Designing a minibinder for an Acinetobacter DUF2750 protein

The target is a DUF2750 domain-containing protein from Acinetobacter, and the sequence used may be just one domain of it.

Target sequence: MTIDQKELETILLLDAEDRNEFFFDQISETGLVWGLCGEGWASFLDDAQGIQLFPIWSDQELAEVNAKGEWEGFEGKSFTLQQFVEELIPELLQANMQLSIFKIPADSGFIAHPEVLSKRLASKFAS

Starting binder, 64 residues: MTREEMRAVVREFVRRIRRRLGEDSESFPFLQVAADRMRVDIAGDWLEVDEDGNVRVHLAPLPR

The predicted pose of the binder on its target:
Amino acid sequence: MTIDQKELETILLLDAEDRNEFFFDQISETGLVWGLCGEGWASFLDDAQGIQLFPIWSDQELAEVNAKGEWEGFEGKSFTLQQFVEELIPELLQANMQLSIFKIPADSGFIAHPEVLSKRLASKFAS
Amino acid sequence: MTREEMRAVVREFVRRIRRRLGEDSESFPFLQVAADRMRVDIAGDWLEVDEDGNVRVHLAPLPR
């Protein structure tokens, strides 16, 4: 864990909306989006809506907080923002999946539509 | 069937689908893990395996 432990504890206490804002601030600086990967990329079904969600995080350490229980043994792996927008997002759309931004074990994070997120990221990083 | 055995089934399915599609065209295997089962979706195909050893498979028409 390379994030300061005190910072990590503080970040994990944020609600989903604030964690979502933290996510965008971080990826703007790092240019990376993280998922969890084992035999395949971690995904889960949202109980309330029955929608398959792909969880993403801004930092490896934050992703790996979630490598417990069913996801034990999964590792954080990153996409560049370009890979995320050009490679992952199209496959999420084809699979009718949405995104879970900064999930923690206690909740499903902020749920985002891939097309909306893709447009936001493409306009921000078209420099 | 153990979690490791279910993971091996998933791994083999992903490998077969990638070979059938003809190359690593960036297909992402999306894996759901529950206490008693696993499901992987890749390129419109899917496999589900449970701890009782039941396996279900769906193969979509091949892409153009």
């Amino acid at each position: 864990m390379t994030i300061d432990q005190k910072e990590l504890e503080t970040i994990l206490l944020l609600d989903a909306e604030d964690r979502n804002e933290f996510f965008f601030d971080q990826i703007s600086e790092t240019g990376l989006v993280w998922g969890l990967c084992g035999e395949g990329w971690a995904s889960f079904l949202d109980d309330a809506q029955g929608i398959q969600l792909f969880p993403i995080w801004s930092d490896q350490e934050l992703a790996e907080v979630n490598a417990k229980g069913e996801w034990e043994g999964f590792e954080g792996k990153s996409f560049t923002l370009q890979q995320f927008v050009e490679e992952l997002i199209p496959e999420l759309l084809q699979a009718n999946m949405q995104l879970s931004i900064f999930k923690i074990p206690a909740d499903s994070g902020f749920i985002a539509h891939p097309e909306v997120l893709s447009k936001r990221l493409a306009s921000k990083f078209a420099s | 069937m153990t979690r490791e055995e279910m993971r091996a089934v998933v791994r083999e399915f992903v490998r077969r689908i990638r070979r059938r599609l003809g190359e690593d065209s960036e297909s992402f295997p999306f894996l759901q893990v529950a206490a008693d089962r696993m499901r992987v979706d890749i390129a419109g195909d899917w496999l589900e395996v449970d701890e009782d050893g039941n396996v279900r498979v769906h193969l979509a028409p091949l892409p153009r």

The target's site offers exposed backbone at Trp41 and Ser43, beside a hydrophobic patch that includes Phe54, Phe79, Leu88, Leu92 and Met97. Its rim is acidic, with Glu39, Glu70, Glu87 and Glu91. The binder meets it through its first helix, a loop and its first strand.

All structures here are predicted, and every effect on binding is a computational judgment of the modelled interface, not a measurement. Each candidate adds mutations to the working design, meaning the best binder so far.

1. Q: Would a candidate with isoleucine in place of Phe28 and phenylalanine in place of Gln32 bind more weakly than the starting design, or more strongly? A: More strongly, by prediction, and it becomes the working design. Ile28 keeps the packing against target Trp41, Leu88 and Glu91 but gives up Phe79 and Glu87. Phe32 retains target Gln52 and adds Ser43 and Phe44. The ring's broader coverage may help, though neither mutation is tested alone.

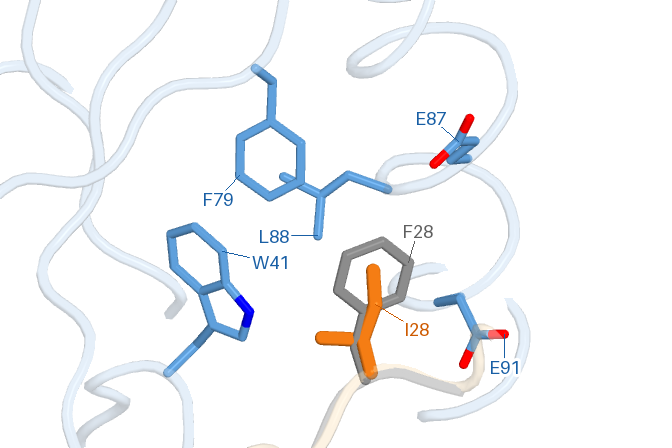
Isoleucine (orange) in place of Phe28 (gray), with target Trp41, Phe79, Leu88 and Glu91 in blue. Throughout, dashed lines are the polar contacts of just the one model drawn; the text counts only contacts that most of the models share.

2. Q: Should glutamine in place of Arg11, with methionine in place of Phe30, be avoided? A: Yes, predicted binding drops, so neither is kept. Position 11 loses its salt bridge to target Glu39. Met30 touches only target Trp41 and Glu91, leaving the hydrophobic patch that the ring covered. The binder shifts and its Ile28 loses its packing, suggesting that one or both old residues anchor it.

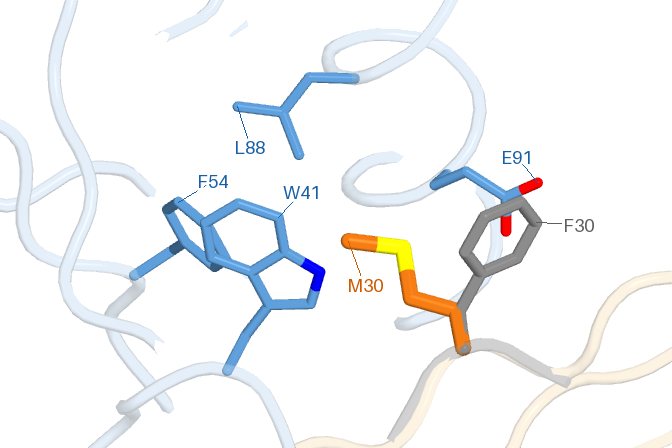
Methionine in place of Phe30, with the old binder overlaid on the new pose, near target Trp41, Phe54, Leu88 and Glu91.

3. Q: Do phenylalanine in place of Ile28, asparagine in place of Phe30 and methionine in place of Phe32 damage binding? A: They do; predicted binding suffers greatly, and the working design stands. The binder cannot be placed reliably, so its new contacts are unknown. Small, polar asparagine is plausibly a poor substitute for a ring lying against target Phe54, Leu92 and Met97.

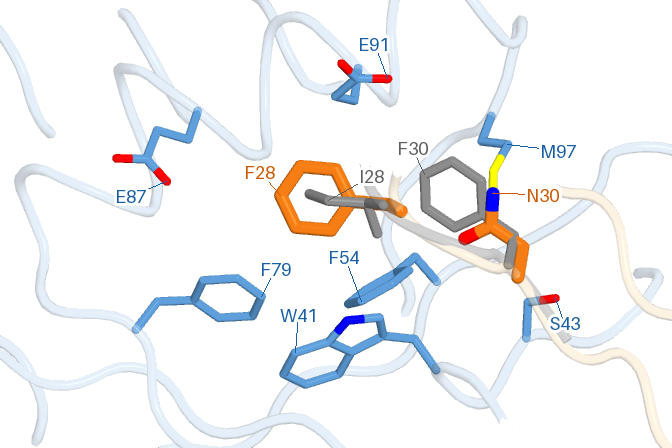
Asparagine in place of Phe30 and phenylalanine in place of Ile28, with target Trp41, Phe54, Phe79 and Met97.

4. Q: Should I prioritize aspartate in place of Arg11 with phenylalanine in place of Leu31? A: No, set them aside; predicted binding falls. Asp11 loses the salt bridge to target Glu39, whose charge it now shares. Phe31 keeps a backbone hydrogen bond to target Trp41 but loses the one to Ser43, along with leucine's packing on Glu39, Gly40 and Phe74. The binder shifts, perhaps because the ring fits poorly.

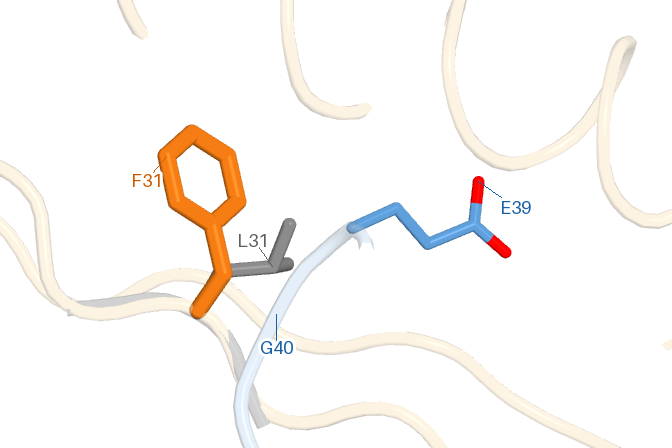
Phenylalanine in place of Leu31, with the old binder overlaid on the new pose, beside target Glu39 and Gly40.

5. Q: How do proline in place of Ile28 and arginine in place of Phe32 affect recognition of the target? A: Modelled recognition suffers badly, and both are discarded. Pro28 still touches target Glu91 but loses Trp41 and Leu88. Arg32 meets the same target residues as the ring did. Lost hydrophobic packing and a partly buried charge are possible costs.

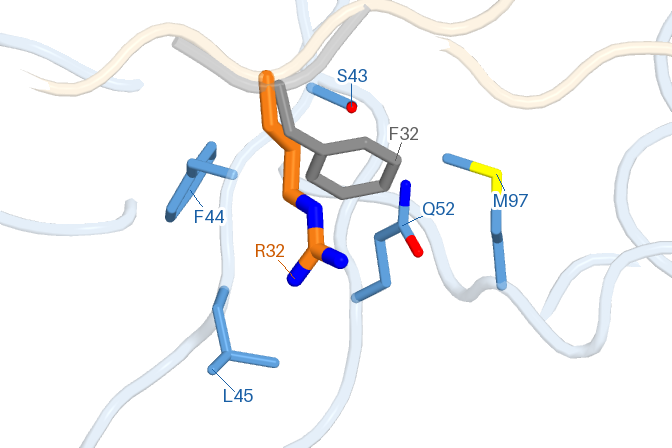
Arginine in place of Phe32, with target Ser43, Phe44 and Gln52.

6. Q: Which way does affinity move with arginine in place of Glu26, arginine in place of Ser27 and alanine in place of Pro29? A: Upward, by prediction, and all three are carried forward. Arg26 turns a like-charge encounter with target Glu87 into a salt bridge. Where serine only grazed target Glu91, Arg27 forms a salt bridge with it and hydrogen-bonds to Gln94. Ala29 loses contact with target Gly40 but keeps the backbone bond to Trp41. A better charge match with the acidic rim is the likely explanation.

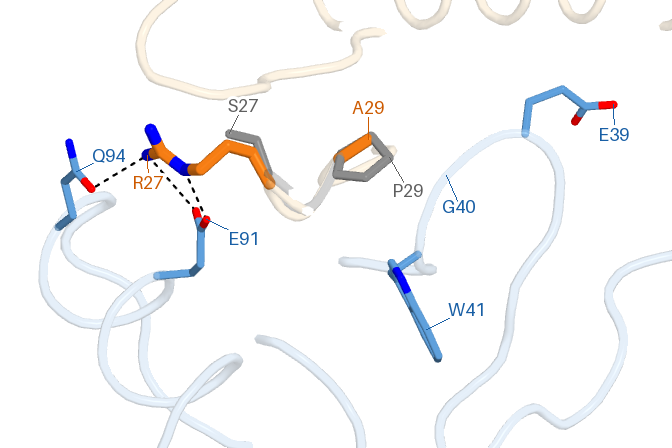
Alanine in place of Pro29 and arginine in place of Ser27, with target Gly40, Trp41, Glu91 and Gln94.

7. Q: Would asparagine in place of Phe30, valine in place of Leu31 and proline in place of Ala34 make binding weaker or stronger? A: Far weaker, the prediction says, so none is kept. No dependable bound arrangement emerges. Ala34 hardly met the target, but Phe30 and Leu31 packed extensively. Shrinking them probably removes support, and proline, lacking a backbone hydrogen-bond donor, may disturb the strand.

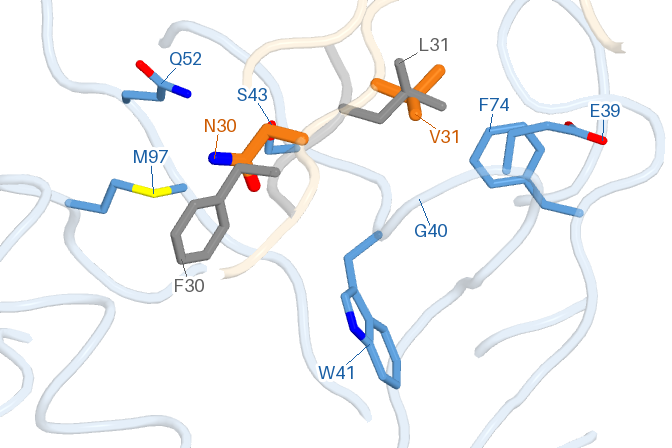
Valine in place of Leu31 and asparagine in place of Phe30, with target Gly40, Trp41, Phe74 and Met97.

8. Q: Should threonine in place of Val14, with arginine in place of Ala29, be avoided? A: Yes, computed binding drops sharply, and the working design stays. Position 14 had little target contact to lose. Arg29 keeps the bond to target Trp41 and adds contacts with Gly40 and the Glu39 backbone, while binder Arg7 loses its salt bridge to Glu39. These mixed changes do not explain so large a drop.

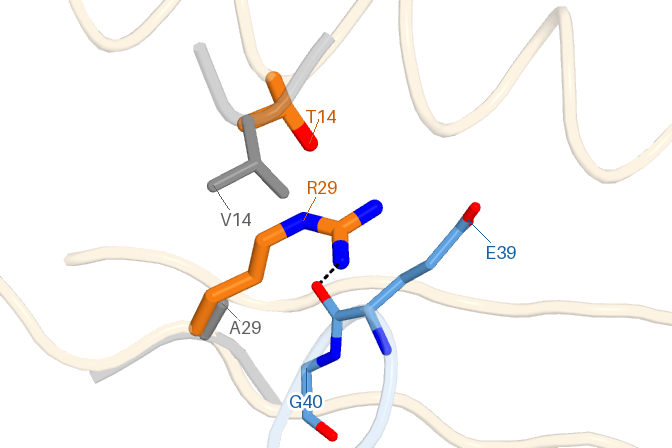
Arginine in place of Ala29 and threonine in place of Val14, with target Glu39 and Gly40.

9. Q: Do serine in place of Arg27 and tyrosine in place of Phe30 damage binding? A: They do; predicted binding suffers, and neither is retained. Ser27 gives up the salt bridge to target Glu91 and the hydrogen bond to Gln94. Tyr30 preserves most of the ring's packing and hydrogen-bonds to the target's Glu91 backbone. The lost charge pair could be responsible, as could a hydroxyl in nonpolar surroundings.

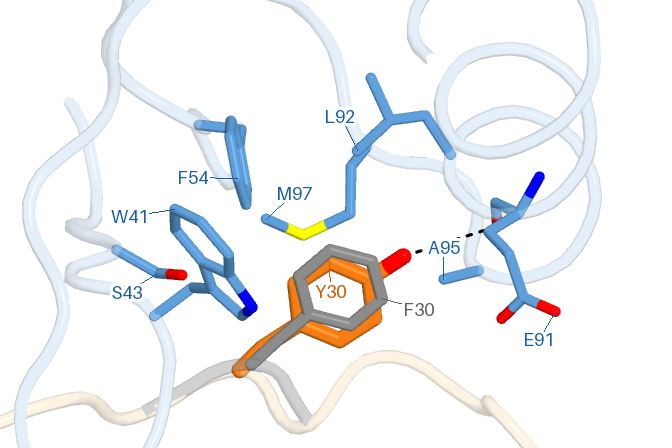
Tyrosine in place of Phe30, with target Phe54, Glu91, Leu92, Ala95 and Met97.

10. Q: Should I prioritize tyrosine in place of Ile28, methionine in place of Phe30 and threonine in place of Leu31? A: No, leave them out; predicted binding falls steeply. Tyr28 gains a hydrogen bond to target Glu87, and Thr31 one to the Glu39 backbone. However, Met30 loses target Glu91, Leu92 and Ala95, and Thr31 loses target Phe74. The new polar bonds apparently cannot repay the lost packing.

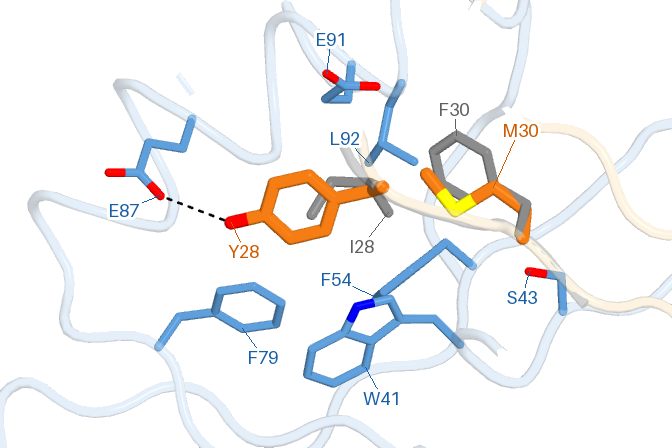
Tyrosine in place of Ile28 and methionine in place of Phe30, with target Trp41, Phe54, Glu87 and Leu92.

11. Q: What do valine in place of Phe30 and asparagine in place of Phe32 do to recognition? A: It is predicted to suffer, so the working design is unchanged. Of the old ring's target partners, Val30 reaches only Phe54 and Met97. Asn32 trades packing on target Ser43, Phe44, Gln52 and Met97 for a hydrogen bond to Gln52. Both smaller side chains probably bury less surface.

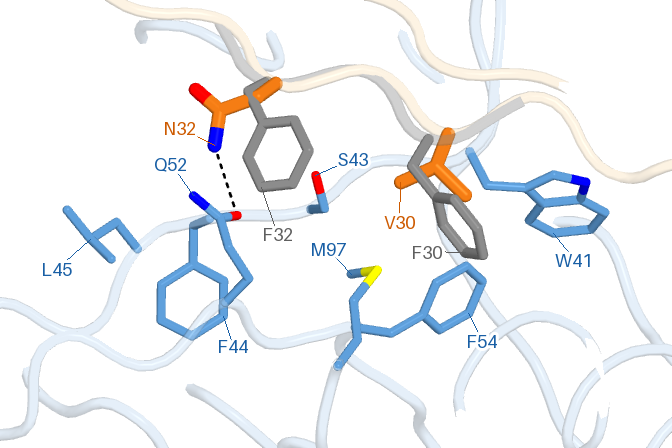
Valine in place of Phe30 and asparagine in place of Phe32, with target Phe44, Gln52, Phe54 and Met97.

12. Q: In which direction does affinity move with valine in place of Arg7 and serine in place of Phe32? A: Downward, as computed, and both are dropped. Val7 still touches target Glu39 but loses the salt bridge, plus contacts with Glu72 and Phe74. Ser32 only skims target Ser43, Phe44 and Gln52, where the ring lay snugly. Either loss could contribute.

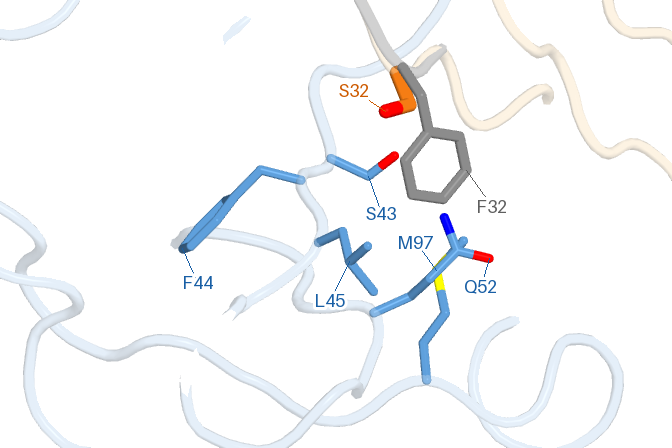
Serine in place of Phe32, with target Ser43, Phe44, Gln52 and Met97.

13. Q: Would a candidate with isoleucine in place of Arg26 and tryptophan in place of Phe32 bind more weakly or more strongly? A: More weakly, by prediction, so it is not adopted. Trp32 keeps phenylalanine's contacts and adds a hydrogen bond to target Gln52. Ile26 loses the salt bridge to target Glu87, and binder Ile28 loses a backbone hydrogen bond to target Glu91. Those losses may outweigh the gain, or the larger ring may fit less well.

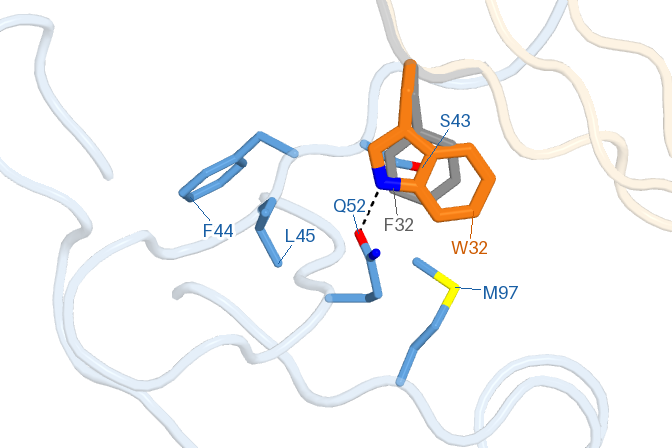
Tryptophan in place of Phe32, with target Ser43, Phe44, Gln52 and Met97.

14. Q: Should leucine in place of Arg7, with lysine in place of Ala34, be avoided? A: No, the pair boosts predicted binding and joins the working design. Leu7 rests against target Glu39 without arginine's salt bridge or its contacts with Glu72 and Phe74. Lys34, like alanine, just brushes target Glu70. The contacts do not explain the gain, but the salt bridge from position 7 appears dispensable.

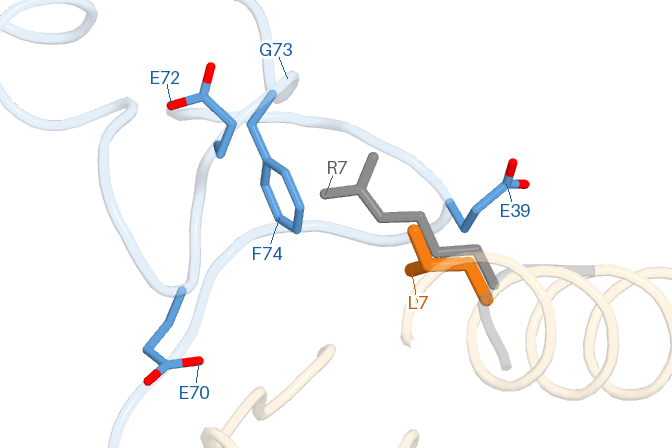
Leucine in place of Arg7, with target Glu39, Glu70, Glu72 and Phe74.

15. Q: Do methionine in place of Ile28, proline in place of Ala29 and glycine in place of Lys34 damage binding? A: They do; modelled binding suffers heavily, and none is kept. Met28 has isoleucine's partners, Pro29 regains target Gly40, and position 34 remains marginal. Binder Phe32 exchanges target Ser43 and Gln52 for Leu45. These changes seem small for such a loss; flexible glycine might loosen the strand.

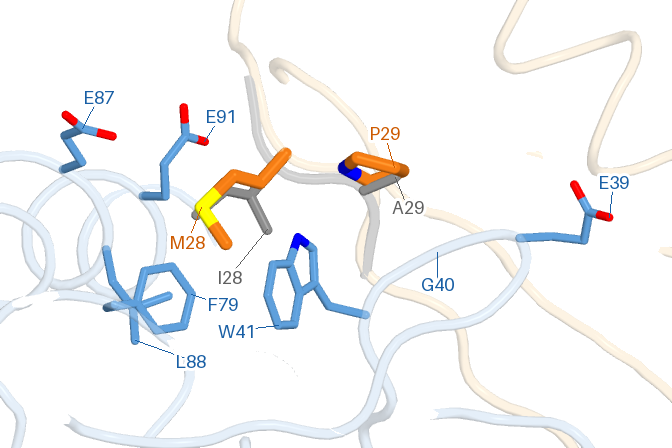
Methionine in place of Ile28 and proline in place of Ala29, with target Gly40, Trp41, Phe79 and Leu88.

16. Q: How is recognition affected by tyrosine in place of Val14, histidine in place of Arg26 and lysine in place of Val33? A: Predicted recognition suffers greatly, so the working design stands. Tyr14 makes no lasting contact, and His26 only grazes target Glu91, as Arg26 does by this stage. Lys33 keeps valine's contact with target Glu70, bonds to its backbone and reaches Trp71. Binder Arg3 swaps hydrogen bonds to the target's Glu70 and Glu72 backbone for a Glu70 salt bridge. The size of the loss is unexplained.

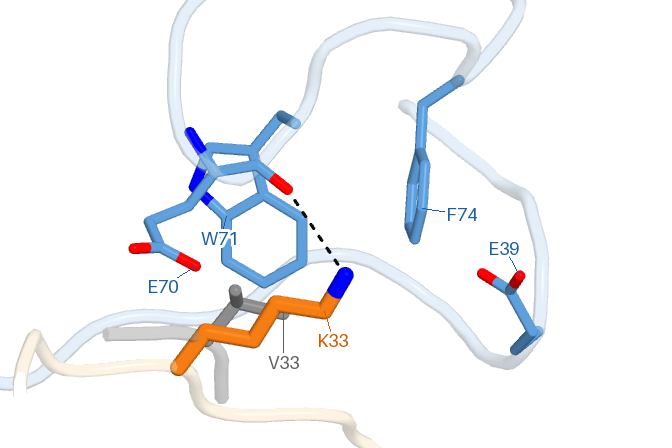
Lysine in place of Val33, with target Glu70, Trp71 and Phe74.

The best design overall is candidate 14, which is predicted to bind far better than the start. It carries Ile28 and Phe32 from candidate 1, Arg26, Arg27 and Ala29 from candidate 6, and its own Leu7 and Lys34.

Final sequence: MTREEMLAVVREFVRRIRRRLGEDSRRIAFLFVKADRMRVDIAGDWLEVDEDGNVRVHLAPLPR

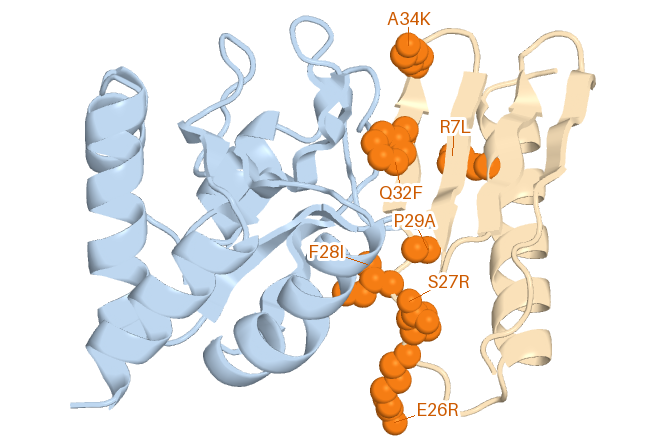
The final complex, with the target pale blue, the binder pale orange and side chains that differ from the start as orange spheres.

Because mutations always come in groups here, preferences at single positions are inferences. The predictions favor a binder whose backbone at positions 29 and 31 pairs with target Trp41 and Ser43, with small alanine at 29 and hydrophobic side chains around it. Ile28 covers target Trp41, Phe79 and Leu88; Phe30 covers target Phe54, Leu92, Ala95 and Met97; Leu31 meets target Gly40 and Phe74; and Phe32 lies on target Ser43, Phe44 and Gln52.

At the rim, they favor arginine at binder positions 11 and 27, facing target Glu39 and Glu91. Arginine also seems to suit position 26, although its salt bridge is absent from the final model, while leucine serves at 7. They disfavor replacing either phenylalanine, especially with small or polar residues, and trading packing for hydrogen bonds. Positive charge seems to need careful placement, since candidates adding it at 29, 32 or 33 are all predicted to bind far worse.